# Minibinder variants against a bacterial CHAP domain-containing protein

The target is a CHAP domain-containing protein from Bacteria.

Target sequence: MLLAQASLRYAISQLGVKEEPIGSNGGPQVTQYLKSVGLGAGHPWCMAFVYWNVNKACADLNLKNPLLRTGHVLHQYNNTSCKRIPARSSAVKPGDIFIMKIGSKGAGHTGFIEEVKNGYFITIEGNTNDEGSREGYEVCRRQRSISSIHAIIQLP

Starting binder: VLHVPFYSLRALVEFLERNELTIDEIREFVRFQRKALREHGKKEGVSPDEAENLTIVLSYMFYIALEAKGDEEKAREEMRDFIEDLKEVVQ

Here is the predicted structure of the unmutated complex.
């Protein structure tokens, strides 16, 4: 999947981007993610991060971005035209987009699958923490149990 | 308005269930809670998973406040619906 691979490559290039200042949901690059979905600094930005990276890949490939232009994780998941698959599916692959949710309506988190392991994913995510911090303020690589993932969105 | 940190999703939901916040109070509360998690969460024994859950919930509360665009009734209704949803998660 050419779009998924290019999007993941862009997401990896963003590792280490942090809020400026920490805790602000802002800063030069975080604001660029938010602008890509029509939002200003201060908004939660994990979905904006995903959108921005797919947007960059689409520009390189002369494609329209297949994701909805939104910063709202569960709005994307519930309304996307992209294929949705279970997190346990053997079809999950690098560049796919994971969805976490708390409850049934509003609270969600999202990022890219970098690698499928036995029982867990290696991910690239924005608005998250490394294992040592307790607040999400950066783009970082994480390990996520497959059981913690609600679903996967696949780019065409 | 309230500057008491909550370090579990259950405690947060119990507070929100009993306390109706205005749009401005939601924004202030979320900023305070996120700061408390960043500065004190590890020493208070908050696991990485619990901190992630709290951050996700707080982020959505902030979204409710911003998307209400000053409409306090809309924010109140969205918060009530969200709190009812979270009660299933913690119980």

All structures and effects on binding described here come from computational prediction, and none has been measured.

## Helix 3, from position 48 to 57

The first mutant combines P48E and I56F, both on binder helix 3. Pro48 rests against target Arg134, while Ile56 sits against target Ile102, Ala107, Gly108 and His109. The pair is predicted to be beneficial, and the mutant becomes the parent sequence, the baseline for further changes. Glu48 only grazes Arg134, and Phe56 keeps Ile102 and His109 while trading Ala107 and Gly108 for target Met100. The ring may suit this largely nonpolar patch, but this comparison cannot separate the two changes.

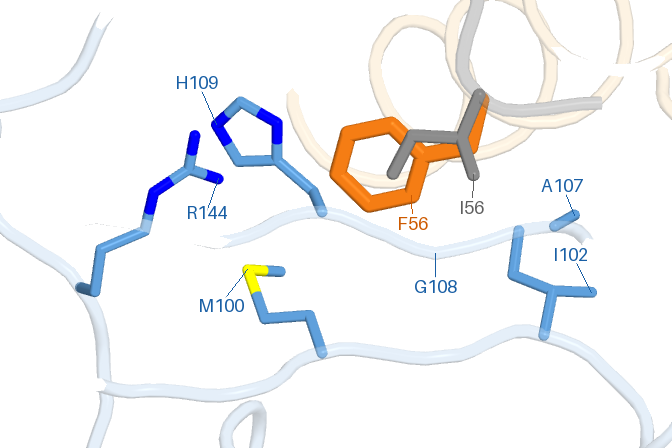
I56F, with the old side chain in gray, the new one in orange and target residues, including Met100, Ile102 and His109, in blue. The close-ups each come from a single predicted structure, whose polar contacts are dashed; the text follows the consensus of the predictions, so the two can differ.

E52D shortens a binder side chain that forms salt bridges with target Arg142 and Arg144. The predicted effect is positive, and the change is kept. Asp52 pairs with the same arginines, and on helix 2, binder Arg34 gains contacts with target Glu19 and Asn25. A shorter acid may let the binder settle more favorably while preserving the charge pairing.

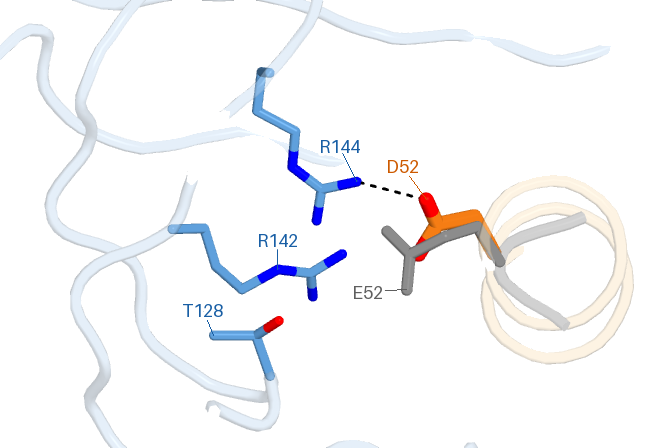
E52D beside target Arg142 and Arg144.

F56I removes the binder ring lying against target Met100, Ile102 and His109. This mutant is expected to be a weaker binder, so Phe56 stays. Isoleucine recovers target Ala107 and Gly108 but loses Met100. With position 56 now isolated, the likely advantage of phenylalanine is its reach toward that methionine.

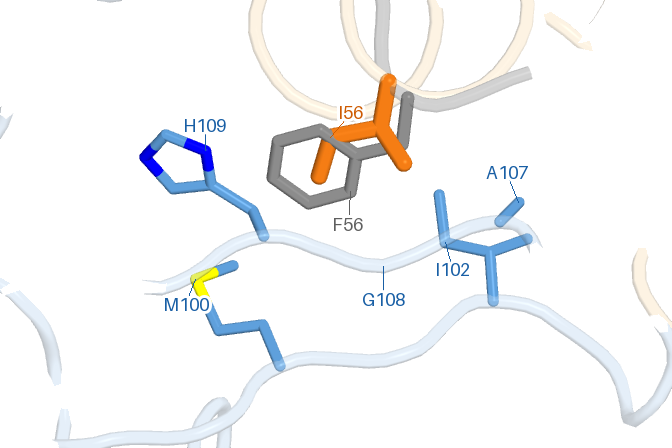
F56I among target Met100, Ile102, Ala107 and His109.

Next door, V57Y enlarges a binder valine that only brushes target Ile102 and Ala107. The change is predicted to be strongly deleterious and is dropped. No reliable bound arrangement emerges, so the new contacts are unknown. Tyrosine may simply be too large for the space.

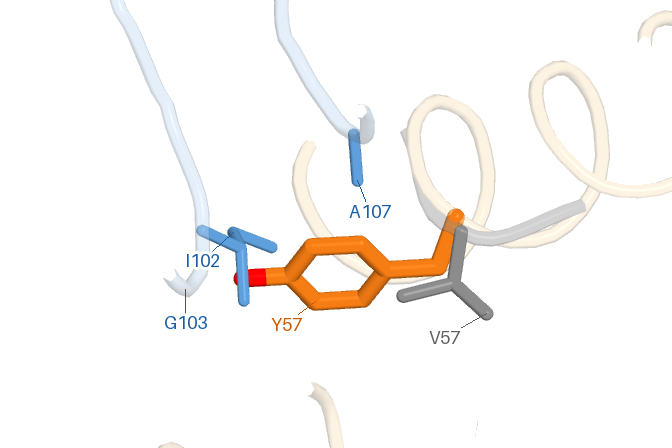
V57Y laid onto the parent sequence's pose, near target Ile102, Gly103 and Ala107.

## Helix 2 and the following loop

Binder Arg34 forms salt bridges with target Glu19 and Glu135 and hydrogen-bonds to target Asn25 and the Gly136 backbone. R34K is predicted to be neutral, and the parent sequence stands. Lys34 holds no persistent contact with the target, so the contacts do not explain why the change costs so little.

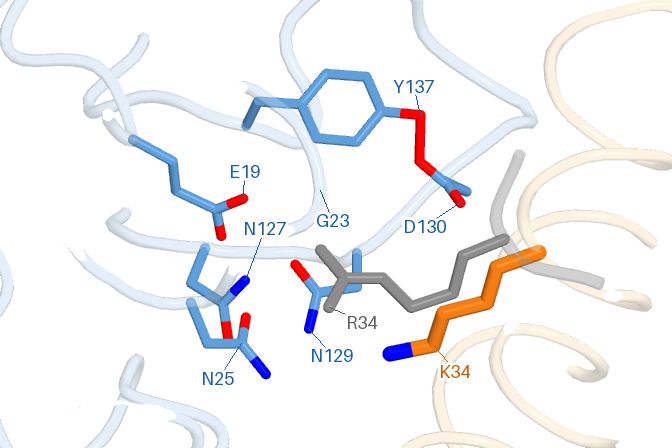
R34K near target Glu19, Gly23 and Asn25.

S47A removes the hydroxyl from a binder loop residue at the fringe of target Arg134. Predicted binding is essentially unchanged, and Ser47 is retained. Alanine makes the same glancing contact, which suggests that the hydroxyl contributes little.

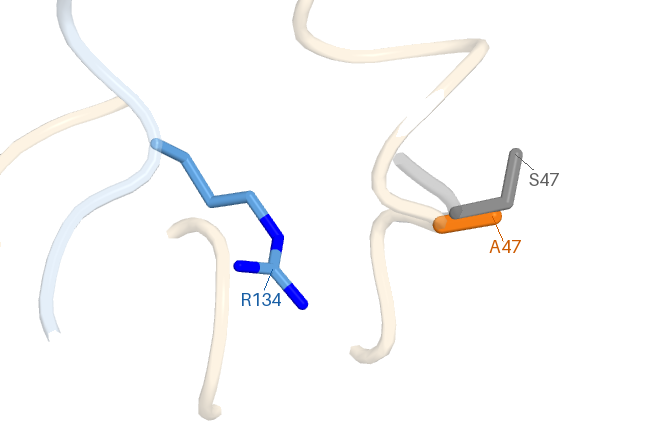
S47A next to target Arg134.

## Helices 3 and 4 against the target's loops

S59I places a branched, nonpolar side chain on helix 3, where binder Ser59 meets target Pro44. The predicted effect is strongly negative, and serine stays. Ile59 still meets Pro44, but binder Arg34 loses its links to target Glu19 and Asn25. Branching close to the backbone may crowd this partly polar site and shift the binder.

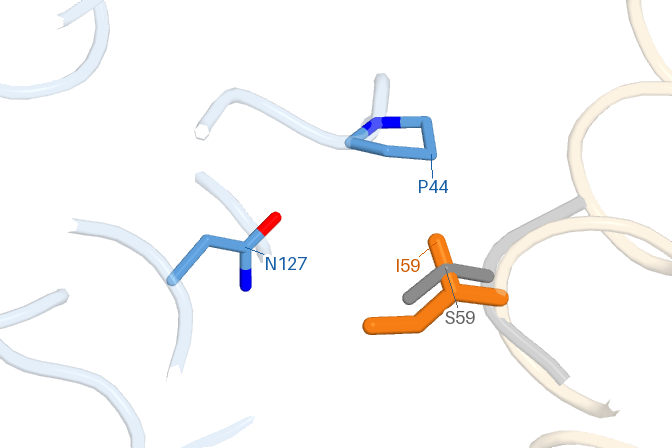
S59I near target Pro44 and Asn127.

On helix 4, F82Y adds a hydroxyl to a binder ring that lies against target Lys105 and Ala107. The mutant is expected to be a much weaker binder and is set aside. Tyr82 retains only Ala107. One possible cost is burying the hydroxyl without a hydrogen-bond partner.

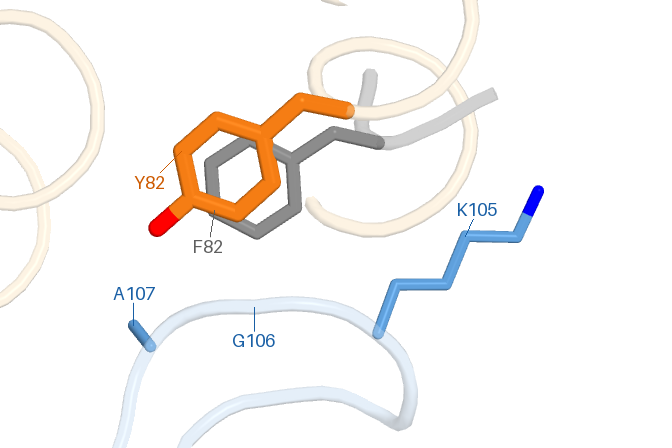
F82Y alongside target Lys105, Gly106 and Ala107.

F62T replaces a large ring on binder helix 3 that merely skims target Asn25, Gly42 and Pro44. This change is predicted to be beneficial and joins the parent sequence. Thr62 makes firmer contact with Pro44, perhaps because a compact side chain fits this loop surface more easily.

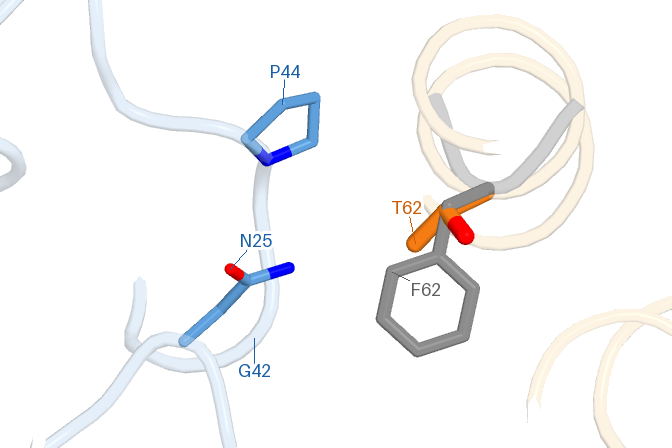
F62T facing target Asn25, Gly42 and Pro44.

## Along helix 3

E48P restores the starting proline where binder Glu48 lightly touches target Glu131 and Arg142. The predicted effect is neutral, so Glu48 remains. Pro48 has no lasting target contact, and binder Arg34 and Arg38 lose their salt bridges to target Glu135. Together with the F56I result, this points to Phe56 as the useful part of the first mutant.

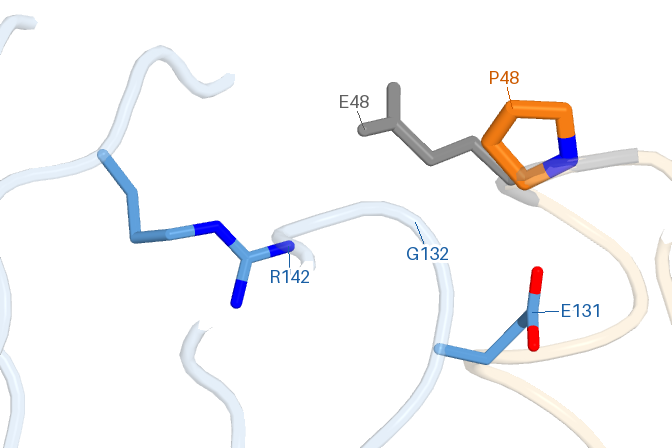
E48P near target Glu131, Gly132 and Arg142.

Y60T and L66S shrink two binder side chains at once. Tyr60 hydrogen-bonds to target His72 and lies against it, Gly106 and Ala107, while Leu66 covers target Gly42 and His43. A weaker binder is expected, and neither change is kept. Thr60 hydrogen-bonds to the backbone of Gly106 and Ala107 but loses His72, and Ser66 hydrogen-bonds to His43. The new bonds apparently fail to repay the lost packing, though neither change can be blamed alone.

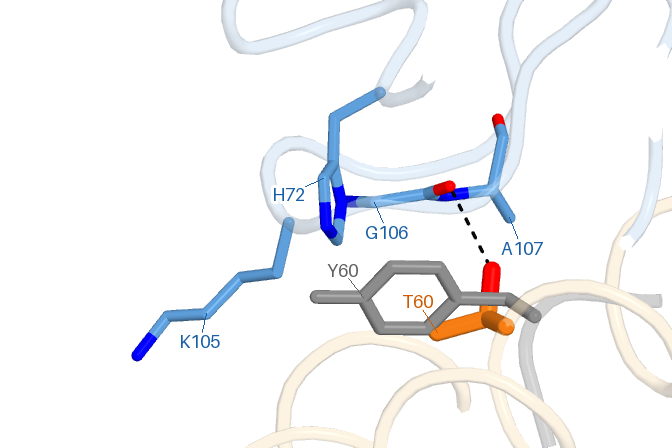
Y60T with target His72, Gly106 and Ala107.

Another double mutant, D52P with T62I, alters the binder aspartate paired with target Arg144 and the threonine resting on target Pro44. Its predicted effect is strongly negative, leaving the parent sequence as it is. Pro52 cannot form the salt bridge, and Ile62 only grazes target Asn25, Gly42 and Pro44. Lost charge, distortion of the helix by proline and a poorer fit at position 62 could all contribute.

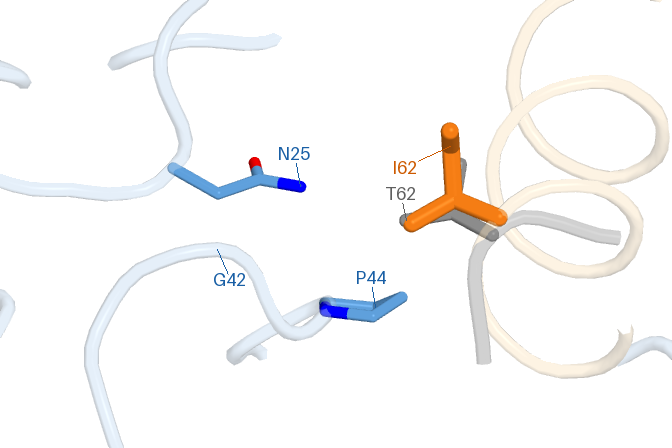
T62I beside target Asn25, Gly42 and Pro44.

Y60L changes only the binder tyrosine that spans target His72, Gly106 and Ala107. It is predicted to be highly deleterious, and Tyr60 stays. Leucine keeps Gly106 and Ala107 but, like threonine, loses His72. Reaching that histidine with a ring and a hydroxyl therefore seems important.

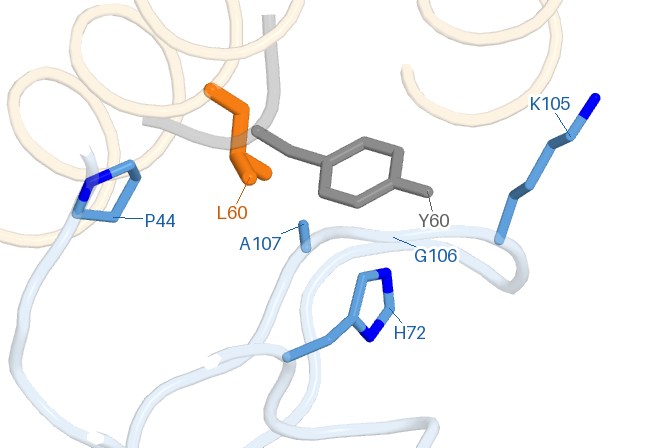
Y60L near target His72, Gly106 and Ala107.

## Charged side chains around the interface

D85L replaces a helix 4 aspartate that nestles against the target loop from Gly103 to Lys105, hydrogen-bonding to the Ser104 side chain and the backbone of Ser104 and Lys105. The mutant is expected to be a far weaker binder and is discarded. Its placement on the target is too uncertain to assign contacts. Leucine cannot accept hydrogen bonds through its side chain, so it probably removes an anchor for this loop.

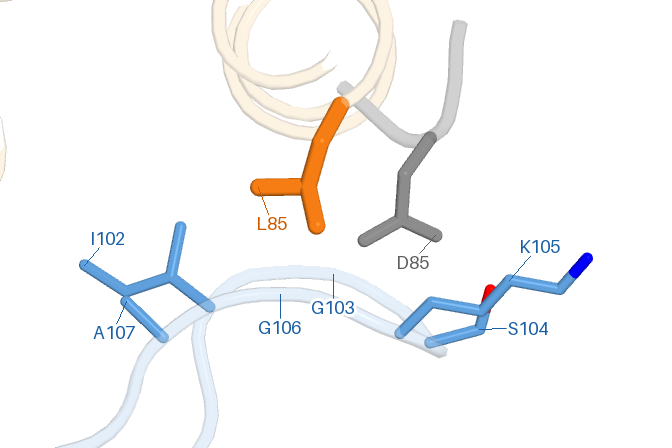
D85L at the target loop containing Gly103, Ser104 and Lys105.

D52K reverses the charge of the binder residue paired with target Arg144. A large negative effect is predicted, and Asp52 is retained. The complex cannot be modelled with confidence, but repulsion between lysine and target Arg142 and Arg144 is a plausible cause.

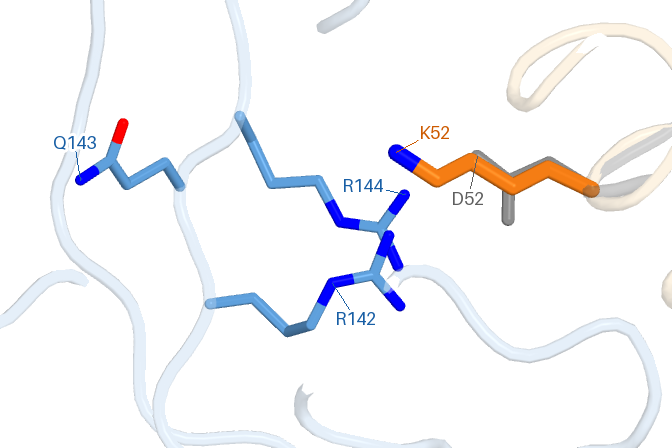
D52K laid onto the parent sequence's pose, near target Arg142 and Arg144.

On helix 2, K42Y exchanges a binder lysine that just reaches target Arg134 for an aromatic residue. The change is predicted to be neutral and is not carried forward. Tyr42 only brushes target Gly132 and Arg134, consistent with a tolerant position at the rim.

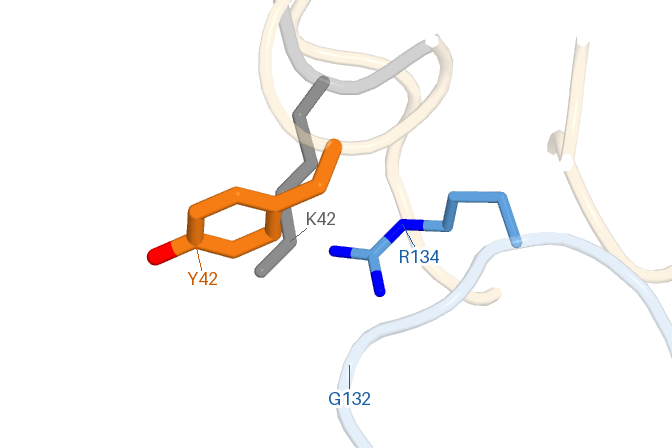
K42Y next to target Gly132 and Arg134.

## Around target Asn25

S59Q lengthens the polar binder side chain that sits against target Pro44. The mutant is expected to be a stronger binder and becomes the parent sequence. Gln59 keeps Pro44 and adds hydrogen bonds to target Asn25 and Asn127. Unlike isoleucine, glutamine is slender near the backbone and ends in an amide, which likely lets it reach these polar partners without crowding.

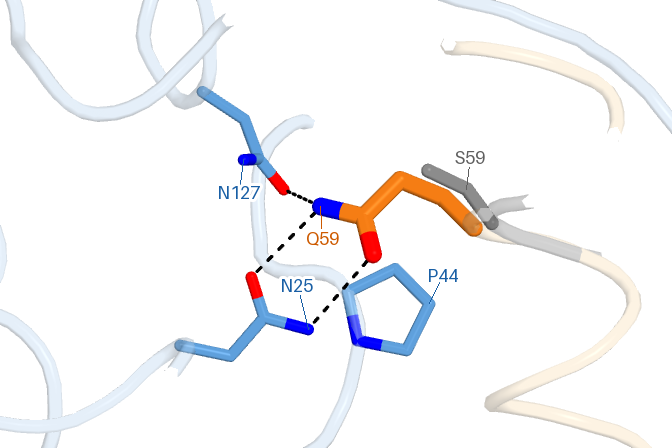
S59Q with target Asn25, Pro44 and Asn127.

R34K is now made in the Gln59 background, where binder Arg34 engages target Glu19, Gly23, Asn25, Glu135 and Gly136. The predicted effect is again neutral, and arginine stays. Here Lys34 keeps a salt bridge to Glu135 and a hydrogen bond to the Gly23 backbone. Since lysine is also tolerated in the earlier background without such contacts, this position probably matters less than its network suggests.

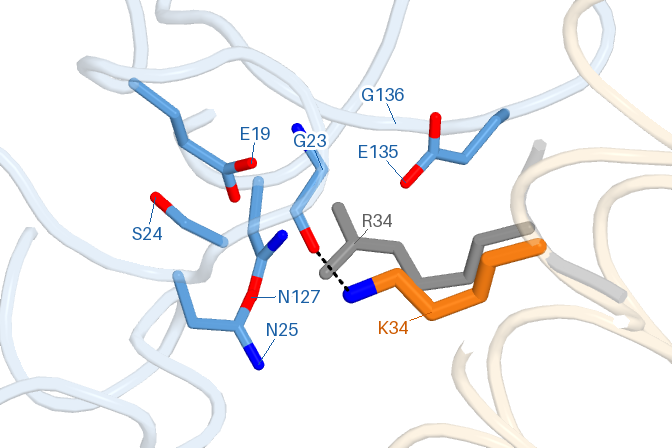
R34K among target Glu19, Gly23, Asn25 and Glu135.

## The whole interface

The top-ranked variant carries P48E, E52D, I56F, S59Q and F62T. It is expected to be a much stronger binder than the starting sequence, and its interface is predicted with confidence.

Final binder: VLHVPFYSLRALVEFLERNELTIDEIREFVRFQRKALREHGKKEGVSEDEADNLTFVLQYMTYIALEAKGDEEKAREEMRDFIEDLKEVVQ

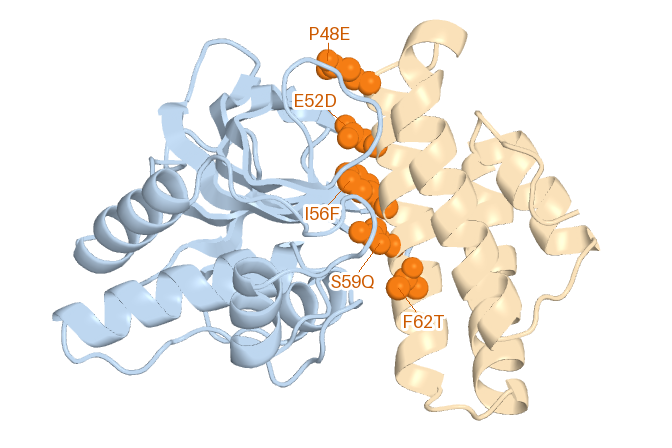
The final complex, with the target in pale blue, the binder in pale orange and side chains that differ from the start as orange spheres.

The predictions favor a binder with aromatic side chains at the center of the interface: Phe56 against target Met100, Ile102 and His109, Tyr60 reaching target His72, and Phe82 against target Ala107. They also favor acidic anchors, with Asp85 holding the target loop at Ser104 and Lys105, and aspartate preferred to glutamate at position 52, opposite target Arg142 and Arg144. Near target Pro44, they prefer a compact threonine at binder position 62 and a glutamine at 59 that reaches target Asn25 and Asn127.

Binder positions 34, 42, 47 and 48 tolerate the substitutions tried. The predictions argue against a bulky ring at 57, a branched nonpolar residue at 59, an added hydroxyl at 82, a positive charge at 52, a nonpolar replacement for the acid at 85, and loss of the ring at 56 or 60.